# A nanobody against a YncE family protein

The target is a YncE family protein from Enterobacteriaceae, possibly a single domain of it.

Target sequence: MKVPQAQGATDIARDPQTGRLYVASQETNNVVVLDADGKVLADTYIGAGGVSVVWDPLTSQVFAATRAGGTVAVLNKDGKLVANIPMDNTPNNLSAGPDGAVYLVSMYGTTGDKVQTGSVTKITAQK

The starting design is a 119-residue nanobody: EVQLVESGGGVVQPGGSLRLSCAASGSISRILMMAWYRQAPGKQRELVALIFENGISLSADSVKGRFTISRVNAKDTVYLQMNSLRPEDTALYYCYMDQEVSDRMLSYWGQGTLVTVSS

Predicted complex (target, then binder):
């Protein structure tokens, strides 16, 4: 199965309830939504350098890190962008915990002579 | 043009409470998300809490259980209830908003309201 809308795919997440797949792509700067059979349902621009994507079952939302864009994009299950969270750093990796927390690994420094330091941000859903 | 105006900051003793408000005005269409950020002197600005259009909210782990973000449906106002305040919560608190206008996402920042927690 070929997905030409997703060039430079970096990560994939799955909603286990629907079987939908969410593909983050660094070169096309998008999240592509596929159904369980691989049909493209949506193609959403998220910002420069899509490098990581997770499904959060607690919120039924997709979180995608944009490294050059400096944000965490949030999409609903249909692939529509519902937020673009600024993160005064360089988001790099996401992980979802069993409790529905979303963990973001970020690079802290910028270009130049600085030593780059990483950080971990924990974001927790509240009622 | 959209303007976010924060209010409710002030000086409070440790263990105290404050309620921040942020009102959006101007050309408001469909608010997708509103959030609070904070920046202490010499530190990076950090996300405190956000709330989506559907009412689901997220918060930084450092304020979980102490701060509650809320908004009233059909209002252009977001609140931050801050309980059990600590000296490390001292910061300038900024309102942030994403809205959708003609299928485009536009983003806005407020000017901030100062919260000082000191004995």
């Amino acid at each position: 199965m070929k997905v030409p809308q997703a060039q430079g795919a970096t990560d994939i997440a799955r909603d286990p309830q629907t079987g939908r797949l969410y593909v983050a792509s660094q070169e096309t700067n998008n999240v592509v939504v596929l159904d369980a059979d691989g049909k493209v349902l949506a193609d959403t621009y998220i910002g420069a350098g899509g490098v990581s994507v997770v499904w959060d079952p607690l919120t039924s939302q997709v979180f995608a890190a944009t490294r050059a864009g400096g944000t965490v994009a949030v999409l609903n299950k249909d692939g529509k962008l519902v937020a673009n969270i600024p993160m005064d750093n360089t988001p790099n990796n996401l992980s979802a915990g069993p409790d529905g927390a979303v963990y973001l690994v970020s690079m802290y420094g910028t270009t130049g002579d600085k030593v780059q330091t990483g950080s971990v941000t924990k974001i927790t859903a509240q009622k | 043009e959209v303007q976010l105006v924060e209010s409710g900051g002030g000086v409070v003793q440790p263990g105290g409470s404050l309620r921040l408000s942020c009102a959006a005005s101007g050309s408001i269409s469909r608010i997708l998300m509103m959030a609070w950020y904070r920046q202490a002197p010499g530190k990076q600005r950090e996300l405190v809490a956000l709330i989506f259009e559907n009412g689901i909210s997220l918060s930084a782990d450092s304020v979980k259980g102490r701060f509650t973000i809320s908004r009233v449906n059909a209002k252009d106002t977001v609140y931050l209830q801050m309980n059990s305040l600590r000296p490390e919560d001292t910061a300038l608190y900024y309102c942030y908003m994403d809205q959708e206008v003609s299928d485009r996402m536009l983003s806005y920042w407020g000017q901030g309201t100062l919260v000082t927690v000191s004995s």

The site has two main stretches. Target residues K80 to D88 meet all three CDRs and part of the framework, while K122 to Q126 pair with the backbone in and just after CDR2. The target's T59, Q61, F63 and V74 also face CDR2. Numbering is sequential along each chain, with no antibody scheme, and every change is in the binder. All structures and effects on binding here are computed, not measured.

## CDR2 and the strands it faces

In trial 1, L50T+S57N is computed to be unfavorable. The shorter threonine hardly reaches the target's I85, which the binder's L47 now contacts. N57 keeps the backbone pairing with target Q126 but loses serine's additional hydrogen bond. Either loss could matter, and the starting design remains the running best.

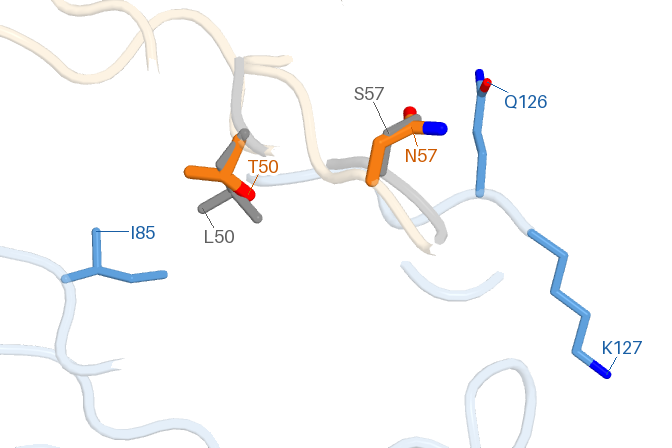
L50T and S57N near target I85, Q126 and K127, with old side chains gray, new ones orange and target residues blue. Dashes in these pictures mark polar contacts in a single prediction; the text counts only contacts that most of the models share.

Trial 2 makes L58F, and computed binding goes up. Leucine lies against the target's F63, I123 and A125; phenylalanine keeps all three and adds T59 and T124. The larger ring probably fills this mostly nonpolar patch better, outweighing a hydrogen bond lost at binder S57. L58F is carried forward.

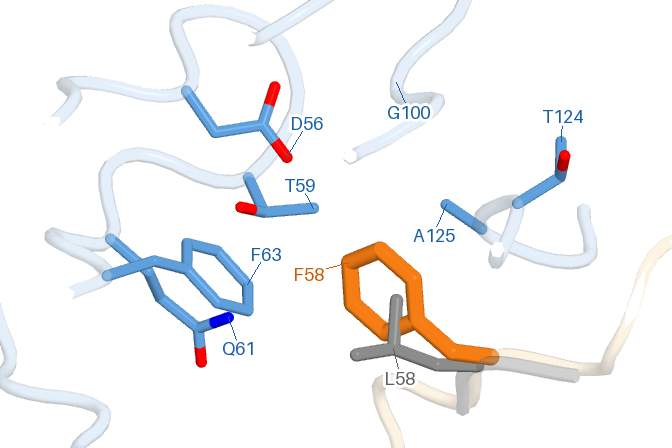
L58F among target D56, T59, Q61, F63, G100, T124 and A125.

With S59Y in trial 3, computed binding is essentially unchanged. Tyrosine gives up serine's hydrogen bond to target Q126, though binder S57 regains one to that residue's backbone. The pairing with target T124 uses main-chain atoms and survives, which may explain the tolerance. The running best keeps serine.

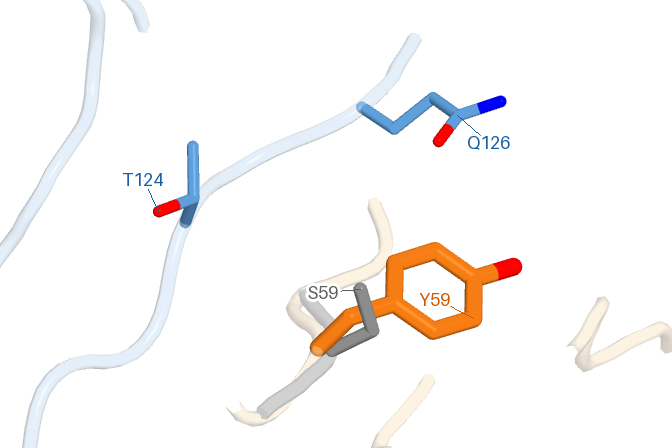
S59Y beside target T124 and Q126.

Trial 4, S57F+D98L, is computed to be strongly unfavorable. Before the change, binder S57 pairs with target Q126 and binder D98 hydrogen-bonds to the backbone of target N84. Both replacements are larger or less polar, but no reliable complex is predicted, so neither can be singled out. The pair is dropped.

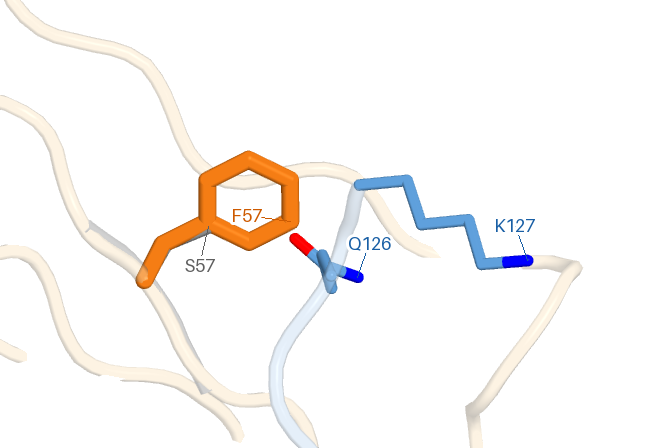
S57F near target Q126 and K127, laid onto the earlier design's pose.

L50K follows in trial 5, and computed binding goes down sharply. Leucine rests against the target's I85, whereas the lysine variant has no dependable placement. The likely cost is burying a charge against a hydrocarbon surface, and leucine stays.

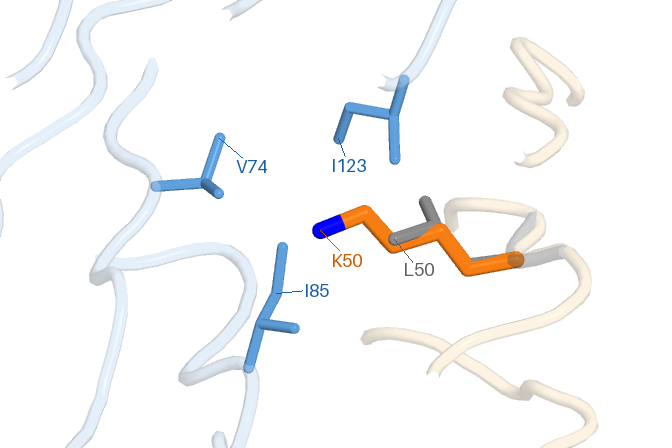
L50K overlaid on the earlier pose, with target V74, I85 and I123.

## CDR1 and the target's V82

Trial 6 combines L32F+S59D, which is computed to be highly unfavorable. In the running best, L32 touches target V82 and S59 bonds to target T124 and Q126. The ring might crowd the valine, or the new charge might disturb the paired strands. With no trustworthy structure the cause stays open, and neither change is kept.

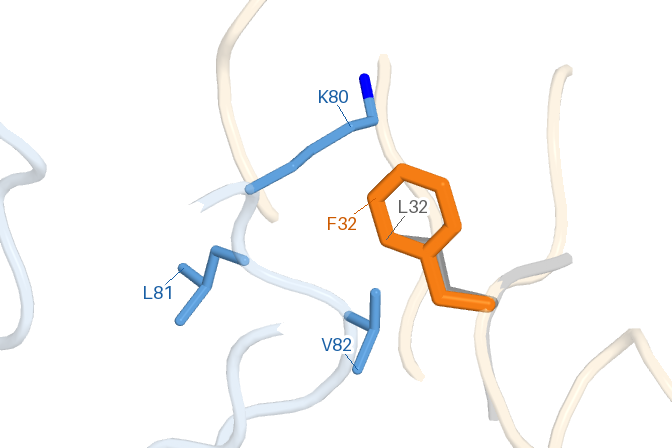
L32F by target K80, L81 and V82, superimposed on the earlier pose.

For L32G in trial 7, computed binding goes down. Glycine all but abandons the target's V82, and the binder's F52 loses that contact too. Binder M33 reaches target I85 and binder R30 no longer sits near the like-charged target K80, but these gains apparently fall short. Glycine may also loosen the loop, and L32 is retained.

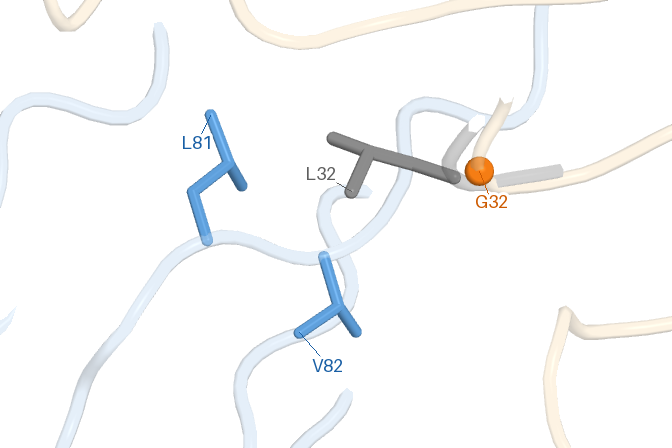
L32G next to target L81 and V82.

## CDR3 along the target's K80 to P86

Trial 8 introduces Y96F+M105Y and is computed to be unfavorable. F96 still meets target P86 but lacks the hydroxyl that bonds to target N84's backbone. Flexible methionine follows the target from L81 through N84, while the stiffer Y105 touches only L81. The salt bridge from binder E100 to target K80 also disappears. The losses cannot be weighed separately, and the running best stands.

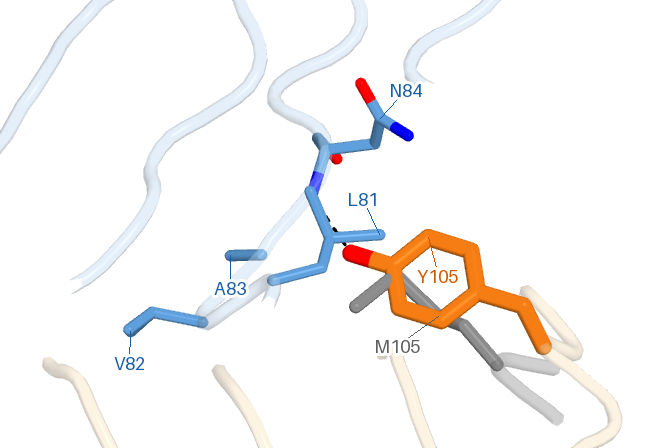
M105Y alongside target L81, V82, A83 and N84.

Under L32N+Y96D+E100L, in trial 9, computed binding goes down steeply. The original residues supply nonpolar contact with target V82, contacts with N84 and P86, and the salt bridge to K80. Each replacement alters that chemistry, but no credible complex emerges to show which matters. All are discarded.

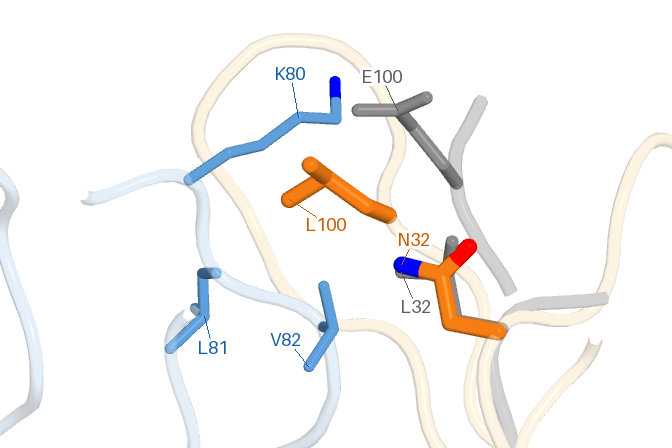
L32N and E100L placed on the earlier pose, near target K80, L81 and V82.

Trial 10 tests D98F, which is computed to be strongly unfavorable. Aspartate's hydrogen bond to target N84's backbone gives way to ring contacts with L81, A83 and N84. Elsewhere, binder F52 leaves target V82, binder S59 loses its bond to target Q126, and binder Q44 switches its bond from target D88 to N89. The ring may be accommodated only by shifting the interface, and the change is not adopted.

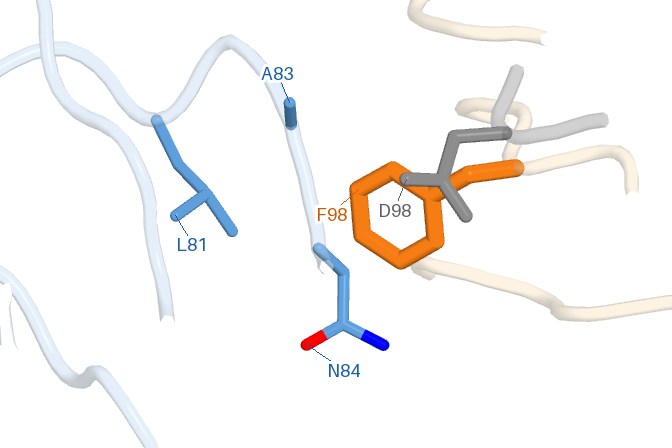
D98F against target L81, A83 and N84.

## The surface around the target's Q61, F63 and A83

In trial 11, F58D+E100Q sends computed binding far down. The pair removes the ring from the target's F63, I123 and A125 and neutralizes the binder's partner for target K80. No convincing arrangement is predicted. A carboxylate in the nonpolar patch is a plausible cause, though it is not tested alone, and the running best is unchanged.

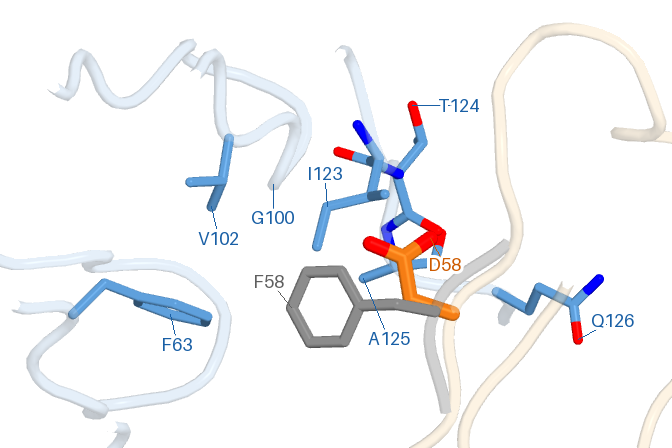
F58D set on the earlier pose, amid target F63, G100, V102 and I123 through Q126.

Trial 12 pairs F52Q+D98F, and computed binding goes up. F52 lies across the target's Q61, V74, V82 and A83; glutamine trades that broad contact for a hydrogen bond to Q61. F98 replaces aspartate's hydrogen bond with contacts to target A83 and N84, while binder L32 leaves V82.

Since D98F alone is strongly unfavorable in the predictions, F52Q makes the difference in this setting, although it is never tried by itself. Both phenylalanines reach target A83, so perhaps that region suits one ring better than two. Both changes enter the running best.

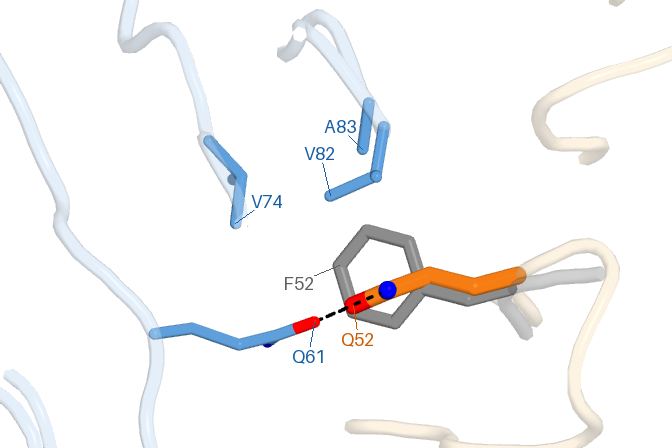
F52Q with target Q61, V74, V82 and A83.

M33Q+L50F+S57A, in trial 13, is computed to be favorable. Q33 keeps methionine's contact with target A83 and adds a hydrogen bond to N84's backbone. F50 spans target A83 and I85, where leucine reaches only I85. A57 loses serine's side-chain bond but keeps the backbone pairing with target Q126, which binder T68 and I69 now also meet. The credit belongs to the set, and all three are carried forward.

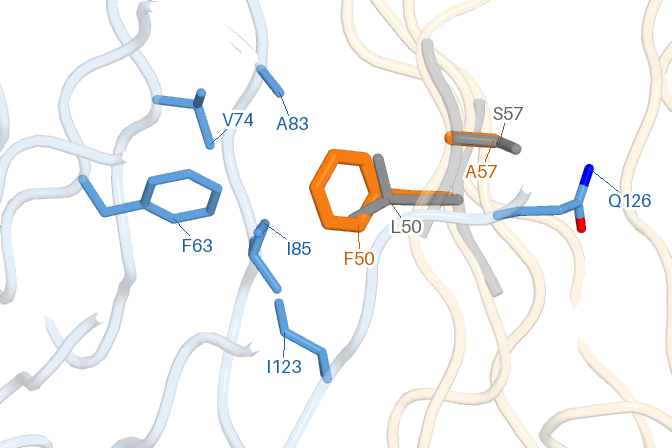
S57A and L50F with target F63, V74, A83, I85, I123 and Q126.

## Beside the target's N84 and P86

Trial 14, Y96E, is computed to be about neutral. Glutamate keeps the contact with target P86 but loses tyrosine's hydrogen bonds to N84. New contacts may compensate: binder Q33 with target I85, F50 with target V74, and M105 with target Y45. The running best keeps tyrosine.

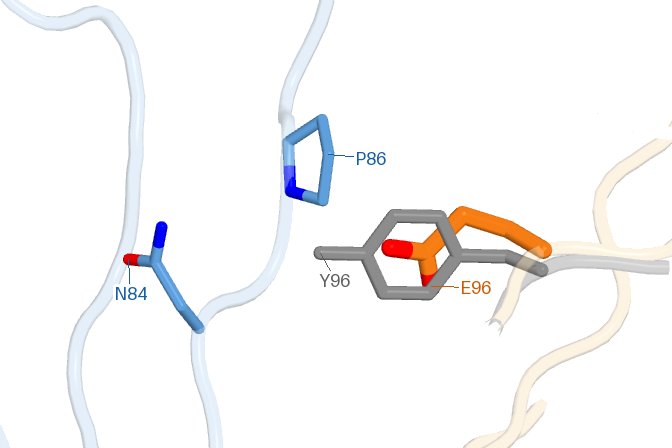
Y96E beside target N84 and P86.

When trial 15 substitutes Y96R, computed binding goes down. Arginine preserves tyrosine's hydrogen bonds to target N84 and its contact with P86, while binder T68 slips off target Q126. The contacts do not really explain the result, though a positive charge may be less welcome here than a negative one. Tyrosine stays.

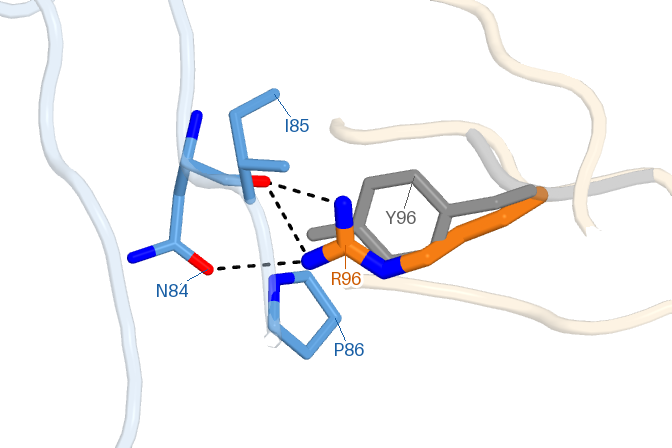
Y96R near target N84, I85 and P86.

Trial 16, Q52K+Y96L, is computed to be severely unfavorable. In the running best, Q52 bonds to target Q61 and touches V82, and Y96 engages N84 and P86. The variant cannot be placed reliably. Given the tolerance for Y96E, lost bonds at position 96 seem an incomplete explanation, and lysine near a nonpolar surface may contribute. Neither change is kept.

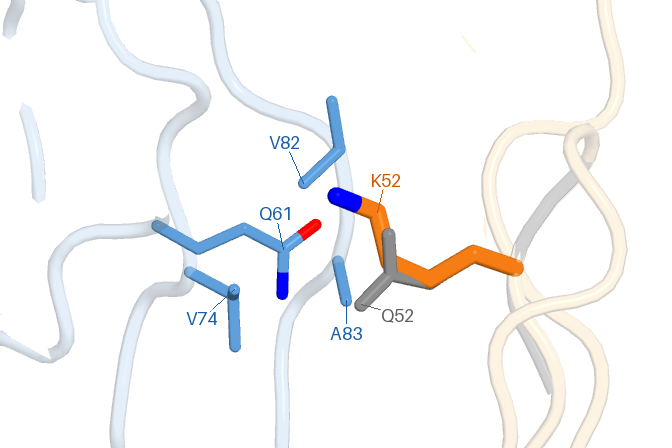
Q52K laid over the earlier pose, with target Q61, V74, V82 and A83.

## The interface as a whole

The best design overall comes from trial 13 and carries M33Q+L50F+F52Q+S57A+L58F+D98F. Its computed binding is far above that of the start, and its interface is predicted with confidence.

Final sequence: EVQLVESGGGVVQPGGSLRLSCAASGSISRILQMAWYRQAPGKQRELVAFIQENGIAFSADSVKGRFTISRVNAKDTVYLQMNSLRPEDTALYYCYMFQEVSDRMLSYWGQGTLVTVSS

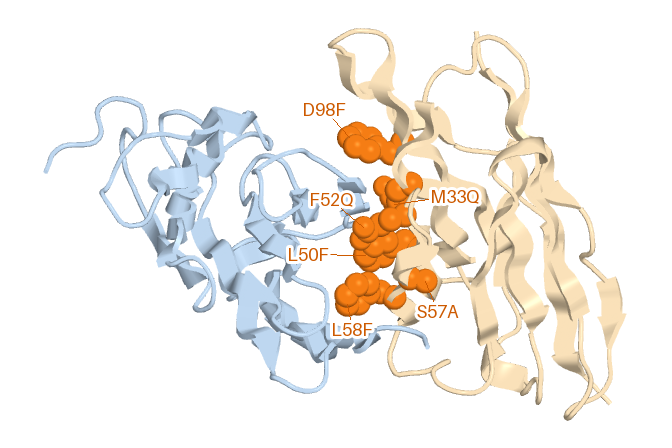
The final complex, with the target pale blue, the binder pale orange and side chains that differ from the start as orange spheres.

The predictions favor nonpolar contact supported by backbone hydrogen bonds. The clearest preference is for phenylalanine at binder position 58, against the target's F63, I123 and A125. Position 50 suits a large nonpolar residue facing target I85. Phenylalanine at 98 is favored together with glutamine at 52, which bonds to target Q61. Glutamine at 33 and alanine at 57 are supported as part of a set with F50.

Binder positions 57, 59 and 61 pair their backbones with target Q126, T124 and K122, and D61 adds a salt bridge to K122. Binder Y37 and W109 flank target P86, and R45 forms a salt bridge with target D88, though these framework residues are never varied. Position 96 accepts tyrosine or glutamate.

The predictions argue against lysine at 50, arginine at 96, glycine at 32 in the background tested, and phenylalanine at both 52 and 98. Charges at 52 and 58 and a bulky ring at 57 are also suspect, although each appears only alongside another change.